Q: The target is the bacterial UPF0102 protein ENI12_03475: MKILGDRGEDAAVRFLKKKGCQIVKRNWRSQAGEVDIIAQDGETLVFVEVKSRGSGSYVSAAESVDARKQKRITRAALIYISSLKDPEGPPLVRFDVICVSGGLKPKVEEHIADAFAMDG

The starting binder is a nanobody, numbered sequentially along its chain: QVQLVESGGGLVRTGGSLRLSCAASGSTGKRSRLKWYRQAPGLQREWIATIFSLGIVLYASSVEGRFTGSRENEETVYLYLNNLEPEDTAVYYCEVTERLKGRAYWGQGTQVTVSS

The two are predicted to dock like this:
């Protein structure tokens, strides 16, 4: 359990709830990787990566999740959606990045919806 | 806006093979996963495969092992139909749904007819 990461993740969860999302799981693990937050936004299942920024950094949240991390998240998501066994096939999925400020009281600084695509 | 065009259907004998294609146009569809469905006369539309943007495919159990999906590029996907049986006779459709608004786009379909 990461104490500072938990506070940033809590801020991301509150932000998502304010936008009308329902939180399905937090810190979900698979053999392929981890997903910080799985949320439901209407009919869309959203896999969220939460990133902390150091002060003075303005690289976009999408650019801060490198290709290796994107592959791990999408592979974990594939495992999750495959387990649902929906007769209509897997739901619509989306991968979001939320950037939060550092410190003891993090705030959501940026939300990039649909930040990257399912990587295989 | 997304436009979808299926092709490759036709008449084939039992045990035969066909390659279907779905060409998507429009900039907003290129990162979407693409689903294949089929609908036989008088039946509900059946999901048969989902092809993700980078080429992983999930299949319905009814077609697994006989059908193979692949992504040629961001705009074009294929569905290879092998060991066809008369029960595979249907109109085959591809579908893309917008991630944020949930609007679905469908092609007009391509007919596959499998004769004895």
């Amino acid at each position: 359990m990461k104490i500072l990461g938990d506070r940033g993740e809590d801020a991301a969860v509150r932000f998502l709830k304010k936008k009308g999302c329902q939180i399905v799981k937090r810190n979900w693990r698979s053999q392929a990787g981890e997903v910080d937050i799985i949320a439901q936004d209407g009919e869309t299942l959203v896999f969220v990566e939460v990133k902390s920024r150091g002060s003075g950094s303005y690289v976009s949240a999408a650019e801060s999740v490198d290709a290796r991390k994107q592959k791990r998240i999408t592979r974990a998501a594939l495992i999750y959606i495959s387990s649902l066994k929906d007769p209509e096939g897997p739901p619509l999925v989306r991968f979001d990045v939320i950037c939060v400020s550092g410190g003891l009281k993090p705030k959501v600084e940026e939300h990039i919806a649909d930040a990257f695509a399912m990587d295989g | 806006q997304v436009q979808l065009v299926e092709s490759g259907g036709g008449l084939v004998r039992t045990g035969g093979s066909l390659r279907l294609s779905c060409a998507a146009s429009g900039s907003t569809g290129k990162r979407s996963r693409l689903k294949w469905y089929r609908q036989a006369p008088g039946l509900q539309r059946e999901w048969i495969a989902t092809i993700f943007s980078l080429g992983i495919v999930l299949y319905a159990s009814s077609v697994e092992g006989r059908f193979t999906g692949s992504r040629e590029n961001e705009e074009t996907v294929y569905l290879y139909l092998n060991n066809l049986e008369p029960e595979d006779t249907a109109v085959y459709y591809c579908e893309v749904t917008e991630r944020l608004k949930g609007r679905a786009y469908w092609g007009q379909g391509t007919q596959v007819t499998v004769s004895s």

A: All structures and effects here are computed predictions, and none has experimental confirmation.

Q: Binder Leu58 in CDR2 rests against target Leu78 and Pro90, while Glu98 in CDR3 grazes target Leu92. Do L58Y and E98M together make the binder less effective?

A: Yes, it is predicted to be far less effective, so the starting design remains the parent sequence. The mutant has no reliable pose, leaving no contacts to show which substitution is responsible.

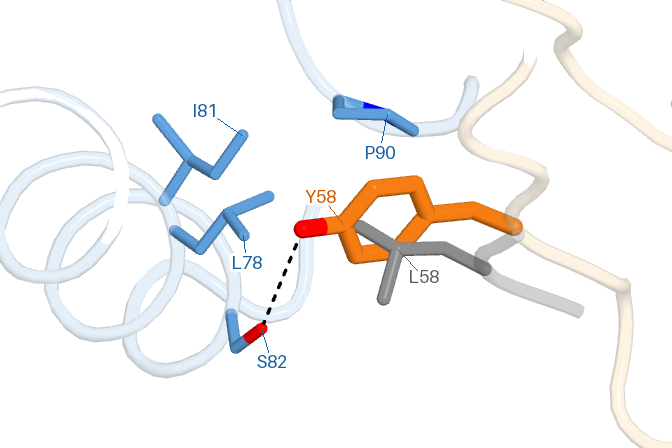
L58Y near target Leu78, Ile81, Ser82 and Pro90, with the old side chain gray, the new one orange and target residues blue. Throughout, dashed lines are the polar contacts of just the one model drawn; the discussion ignores those that don't recur across predictions.

Q: Binder Arg33 in CDR1 leans on target Leu92. Characterise the outcome of R33Q.

A: Predicted binding improves greatly, and this becomes the parent sequence. Gln33 keeps the Leu92 contact and hydrogen-bonds to the target backbone at Pro91 and Val93, although binder Lys35 loses its bond to target Glu88. A shorter, neutral amide probably suits this exposed backbone better than arginine does.

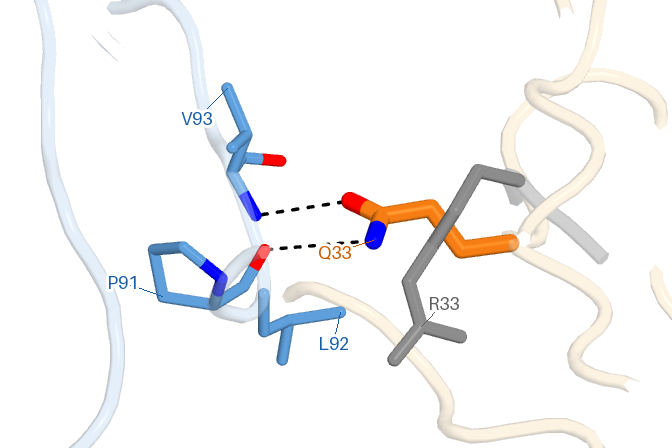
R33Q beside target Pro91, Leu92 and Val93.

Q: Binder Ile56 in CDR2 contacts target Leu78, Met118 and Gly120. Does the I56G mutant bind more tightly or more loosely than the parent sequence?

A: More loosely, by prediction. Gly56 makes no lasting contact. Binder Phe52 now reaches target Leu78, but in this setting that apparently fails to make up for the missing side chain.

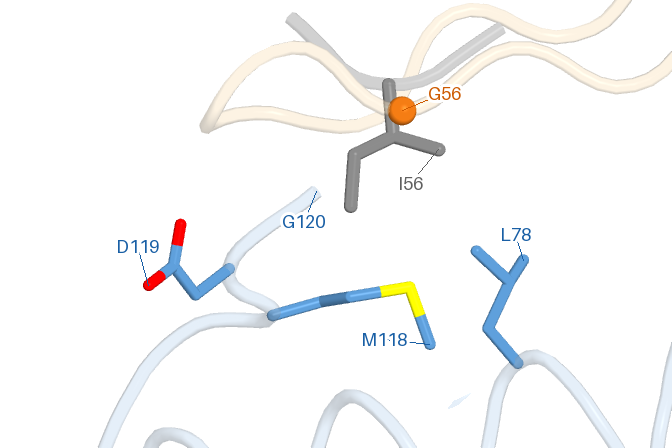
I56G near target Leu78, Met118, Asp119 and Gly120.

Q: Binder Arg31 in CDR1 hydrogen-bonds to the target backbone at Asp114 and Ala115, Gln33 does so at Pro91 and Val93, and Phe52 in CDR2 touches target Ile81, Pro90 and Met118. Do R31W, Q33A and F52Y leave the target more firmly bound?

A: No, less firmly in the prediction. Tyr52 keeps the ring's contacts and adds target Val93 and a hydrogen bond to the Pro91 backbone, but Trp31 and Ala33 both disengage. Losing the glutamine's bonds is a plausible cause, though no substitution is isolated.

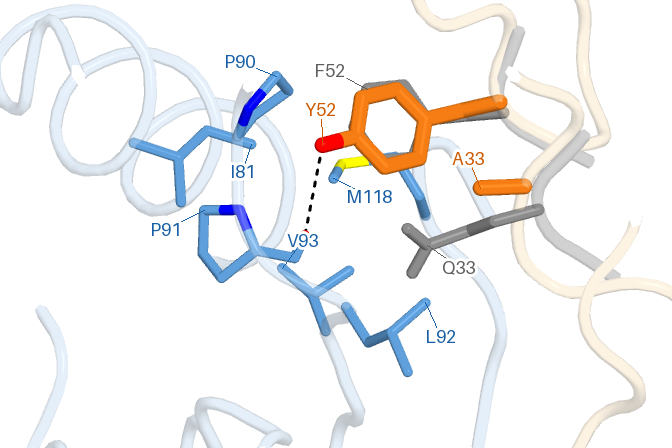
F52Y and Q33A among target Ile81, Pro90, Pro91, Leu92, Val93 and Met118.

Q: Binder Ile56 touches target Leu78, Met118 and Gly120, and Leu58 touches target Leu78, Ile81 and Pro90. Does combining I56G with L58Y reduce effectiveness?

A: Yes, predicted binding is weaker. Gly56 only brushes Gly120, Tyr58 loses Ile81, and binder Lys35 loses its hydrogen bond to the Pro90 backbone. I56G alone is already a setback in this parent sequence, so tyrosine need not be the cause.

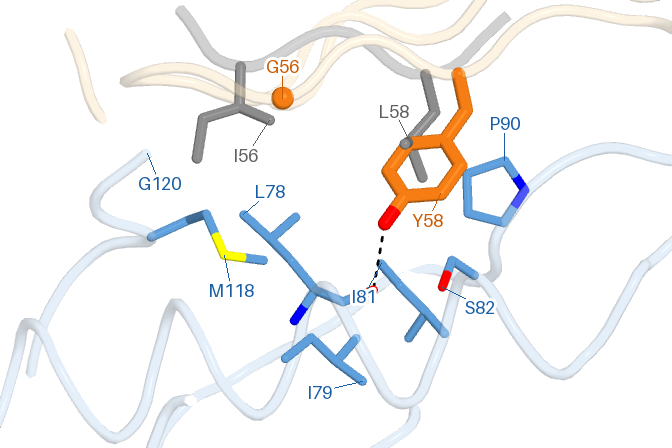
L58Y and I56G near target Leu78, Ile81, Pro90, Met118 and Gly120.

Q: Binder Arg31 lies against target Asp114 and bonds to the backbone there and at Ala115, while Gly55 in CDR2 has no stable contact. What is the outcome of R31S with G55D?

A: Improved predicted binding, making this the parent sequence. Ser31 only skims Asp114, Asp55 has no stable partner, and binder Phe52 and Leu58 lose target Ile81. The contacts do not explain the gain.

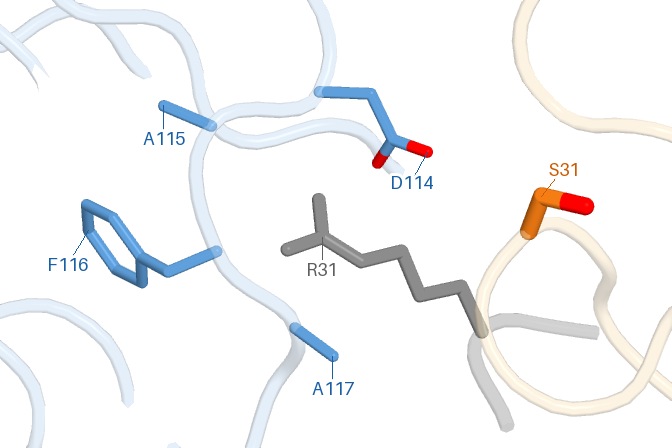
R31S beside target Asp114, Ala115, Phe116 and Ala117.

Q: Binder Leu54 in CDR2 sits clear of the target, Glu98 grazes target Leu92, and Arg99 in CDR3 touches Leu92 and forms a salt bridge with target Asp114. Is binding tighter or looser with L54V, E98G and R99Y?

A: It is predicted to be looser. Val54 and Gly98 contribute little, while Tyr99 meets target Arg94 and Asp114 without the salt bridge. Binder Ser31 gains a hydrogen bond to Asp114, but Leu100 loses target Arg94, Ala113 and Asp114. The bulky ring may displace its neighbour, or glycine may loosen the loop.

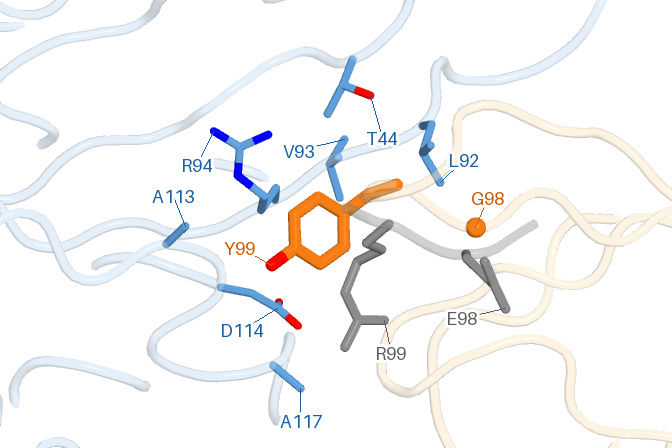
R99Y and E98G near target Leu92, Arg94, Ala113 and Asp114.

Q: Binder Thr97 in CDR3 and Arg99 both touch target Leu92, and Arg99 pairs with target Asp114. Is the target held more firmly with T97S and R99V?

A: No, about as firmly in the prediction, so the parent sequence stays. Ser97 keeps Leu92, and Val99 settles against target Arg94. Binder Gln33 loses its bond to Pro91, while Ser31 gains one to Asp114 and Phe52 and Leu58 regain target Ile81. The salt bridge appears replaceable.

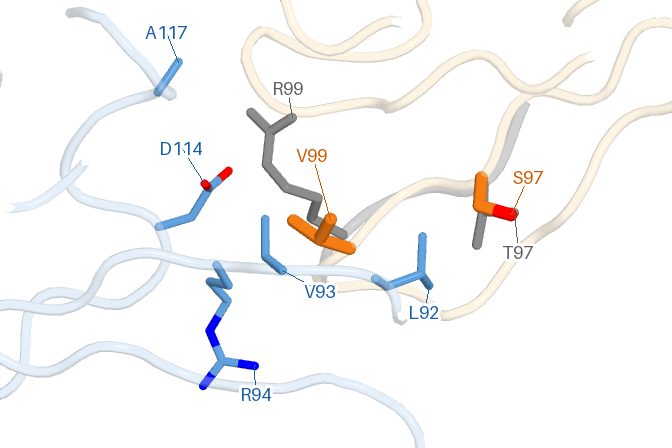
R99V and T97S near target Leu92, Val93, Arg94 and Asp114.

Q: Binder Ser53 in CDR2 lightly touches target Met118 and Asp119, and Arg99 engages target Leu92 and Asp114. Do S53R and R99G make the binder less effective?

A: Yes, less effective as modelled. Arg53 reaches target Ala117, but Gly99 holds nothing, and binder Gln33 loses its bond to Pro91. Position 99 may need some side chain, although S53R could share the blame.

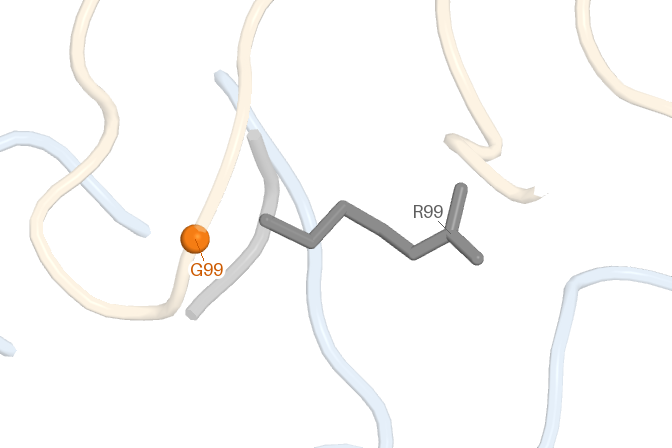
R99G, with the old binder laid onto the new pose and no target residue close enough to draw.

Q: Binder Leu100 in CDR3 nestles against target Arg94, Ala113 and Asp114. Characterise the effect of L100Y.

A: Predicted binding is impaired. Tyr100 keeps only Arg94, and binder Arg99 loses its packing against target Leu92 and Asp114. The larger, rigid ring probably fits this spot poorly and disturbs its neighbour.

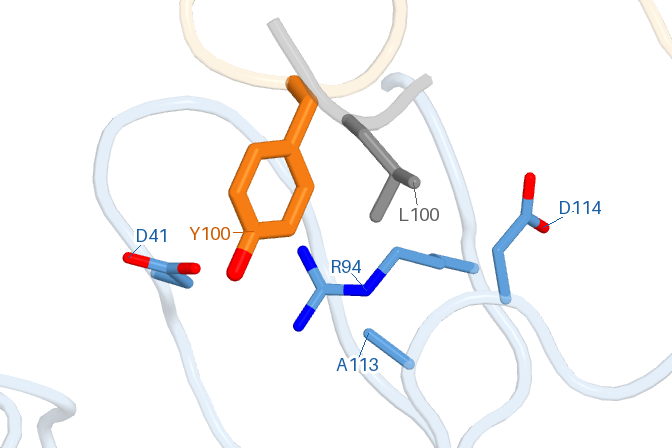
L100Y near target Asp41, Arg94, Ala113 and Asp114.

Q: Binder Ser31 skims target Asp114, Arg99 forms a salt bridge with it, and Leu100 contacts target Arg94, Ala113 and Asp114. Do S31Y, R99K and L100I tighten or loosen binding?

A: Neither; predicted binding is about the same, and the parent sequence is kept. Lys99 preserves the salt bridge, and its backbone hydrogen-bonds to target Thr44. Tyr31 finds target Ala117, but Ile100 makes only faint contact and binder Lys35 loses its bond to Pro90. Gains and losses may cancel.

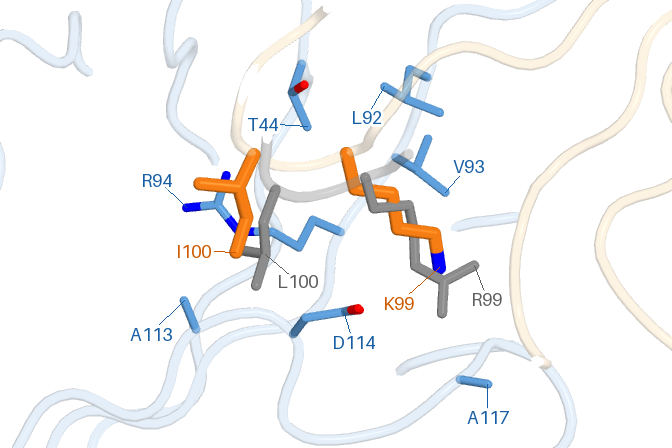
R99K and L100I near target Thr44, Leu92, Arg94, Ala113 and Asp114.

Q: Binder Ser53 brushes target Met118 and Asp119, Leu58 rests on target Pro90, and Thr97 on target Leu92. Do S53N, L58V and T97Y give a firmer hold?

A: No, a less firm one is predicted. Asn53 remains peripheral, and Val58 and Tyr97 keep the old partners. However, binder Arg99 shifts from Leu92 toward target Val93 and Arg94, and Leu100 loses Arg94 and Ala113. Tyrosine may crowd CDR3, but its effect is not isolated.

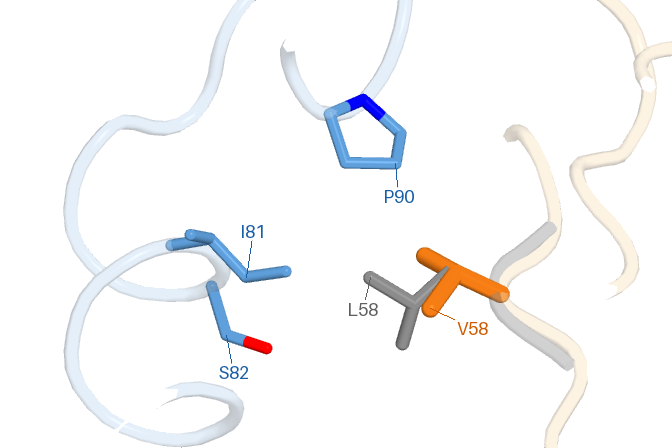
L58V beside target Ile81, Ser82 and Pro90.

Q: Binder Phe52 sits among target Pro90, Val93 and Met118. Does F52N lessen the binder's effectiveness?

A: Yes, sharply according to the prediction, and no dependable pose emerges. A small polar amide probably cannot replace a broad ring in this hydrophobic patch.

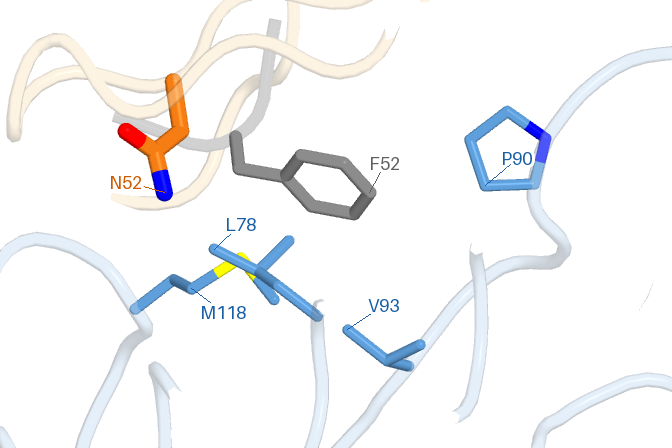
F52N near target Leu78, Pro90, Val93 and Met118.

Q: Binder Leu54 has no lasting contact, Ile56 touches target Leu78, Met118 and Asp119, and Arg99 engages target Leu92 and Asp114. How do L54G, I56G and R99V fare together?

A: Predicted binding improves, and this mutant becomes the parent sequence. The glycines skim the target's tail around Met118, and Val99 lies against target Arg94 and Asp114. Binder Lys30 and Ser31 gain hydrogen bonds to Asp114, and Phe52 reaches target Leu78, though Leu100 loses Arg94. A trimmed, flexible CDR2 may settle better against the tail. Since I56G alone hurts an earlier parent sequence, the benefit seems to depend on context.

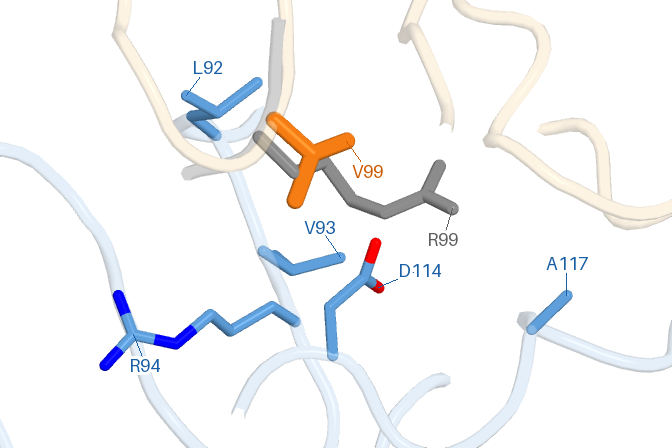
R99V beside target Leu92, Val93, Arg94 and Asp114.

Q: Binder Phe52 now contacts target Leu78, Pro90, Val93 and Met118. Is the F52L mutant a tighter or looser binder?

A: Looser, as computed. Leu52 keeps only Met118, and binder Lys30, Gln33 and Asp55 lose hydrogen bonds to the target backbone. Hydrophobicity alone seems insufficient; the ring's breadth probably lets it span the patch.

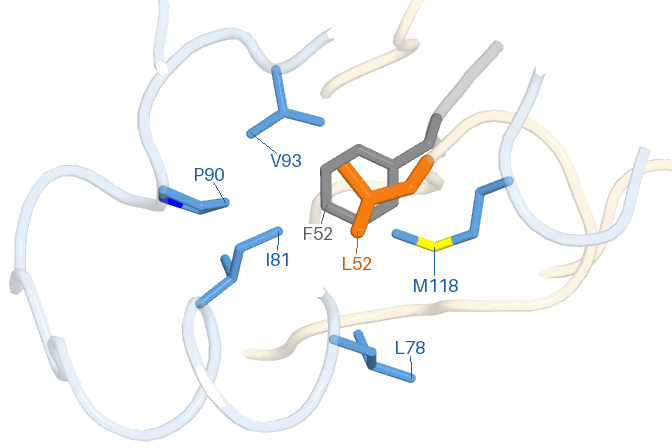
F52L among target Leu78, Ile81, Pro90, Val93 and Met118.

Q: Binder Lys30 in CDR1 bonds to the target backbone at Asp114, Gln33 at Pro91 and Val93, and Asp55 at Met118 and Gly120, close to the like-charged target Asp119. Do K30N, Q33W and D55K secure the target more firmly?

A: No, far less firmly in the prediction. Asn30 keeps its bond, but Trp33 touches Pro91 and Leu92 without hydrogen bonding, and Lys55 merely grazes Asp119 and Gly120. The lost backbone bonds probably outweigh any relief of charge repulsion.

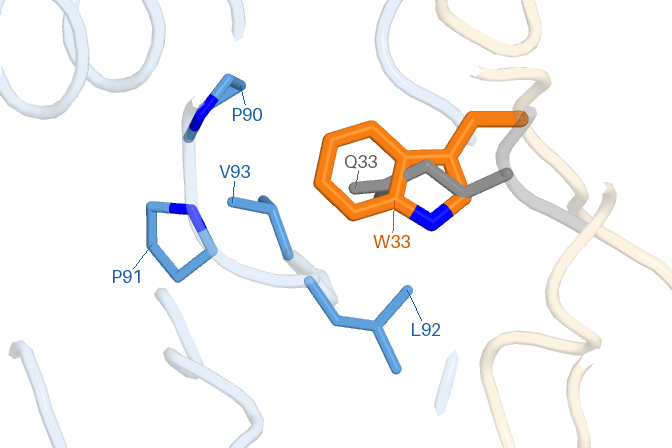
Q33W beside target Pro90, Pro91, Leu92 and Val93.

Q: Binder Phe52 spans target Leu78, Pro90, Val93 and Met118, while Glu98 grazes target Leu92. Do F52Y and E98S make the binder less effective?

A: Yes, predicted binding is much weaker. Tyr52 loses Pro90, Ser98 disengages, and binder Lys30, Gln33 and Asp55 lose bonds to the target backbone. The added hydroxyl may shift the ring, or Glu98 may support its own loop; the effects cannot be separated.

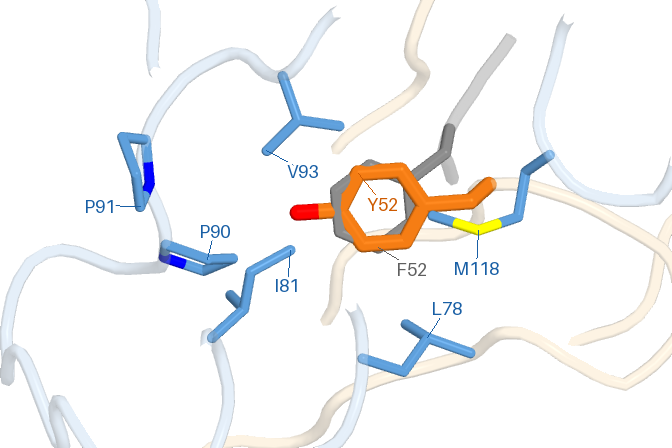
F52Y among target Leu78, Pro90, Pro91, Val93 and Met118.

Q: Binder Val99 rests against target Arg94 and Asp114. Characterise the outcome of V99F.

A: Predicted binding is greatly impaired. Phe99 keeps Arg94 but trades Asp114 for target Thr44. Binder Leu100 also loses Asp114, while Gln33 and Asp55 lose their bonds to target Pro91 and Met118. A bulky ring here probably nudges the binder out of position.

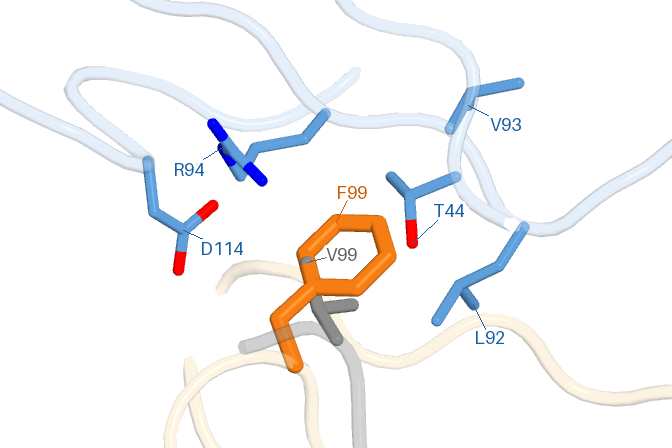
V99F near target Thr44, Leu92, Arg94 and Asp114.

Q: Binder Gln33 bonds to the target backbone at Pro91 and Val93, Gly54 skims target Ala117 and Met118, and Val99 touches target Arg94 and Asp114. Do Q33L, G54K and V99I make binding tighter or looser?

A: Far looser, by prediction. Leu33 touches target Leu92, but its side chain cannot hydrogen-bond. Lys54 only brushes target Asp119, Ile99 keeps just Arg94, and binder Lys30 and Asp55 lose bonds to the target backbone. Removing the amide is a likely contributor, though the other substitutions may matter too.

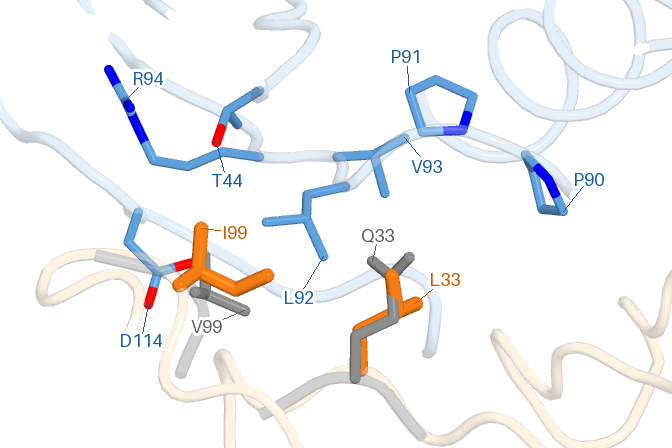
Q33L and V99I near target Pro91, Leu92, Val93, Arg94 and Asp114.

Q: Which design is best overall?

A: The one carrying R31S, R33Q, L54G, G55D, I56G and R99V, which has a confidently modelled interface and far better predicted binding than the start: QVQLVESGGGLVRTGGSLRLSCAASGSTGKSSQLKWYRQAPGLQREWIATIFSGDGVLYASSVEGRFTGSRENEETVYLYLNNLEPEDTAVYYCEVTEVLKGRAYWGQGTQVTVSS

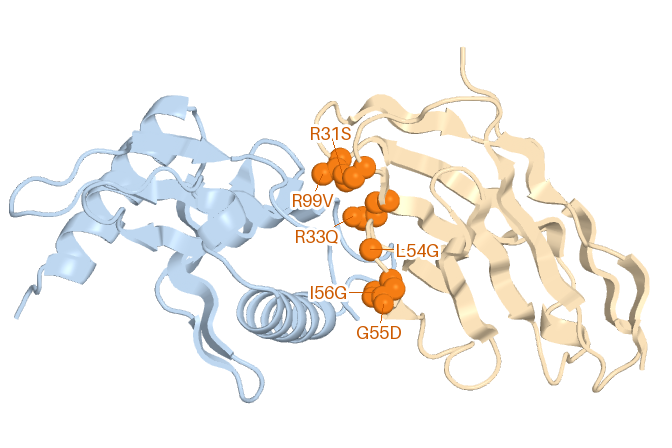
The whole final complex, with the target pale blue, the binder pale orange and side chains that differ from the start as orange spheres.

Q: What does this target want from a binder?

A: The predictions favor glutamine at binder position 33, bonding to the target backbone at Pro91 and Val93, and phenylalanine at 52, spanning target Leu78, Pro90, Val93 and Met118. These have the clearest support from single substitutions. Around them, binder Lys35, Trp47, Thr50 and Leu58 enclose target Pro90, and Thr97 meets target Leu92.

Near target Asp114, the predictions favor hydrogen bonds from binder Lys30 and Ser31, with compact valine at 99 and leucine at 100; a salt bridge appears optional. At the target's tail, they favor binder Asp55 bonding to the backbone between glycines at 54 and 56, though these are supported only in combination.

They disfavor aromatic rings at binder positions 99 and 100, leucine or asparagine at 52, and substitutions that give up the amide at 33.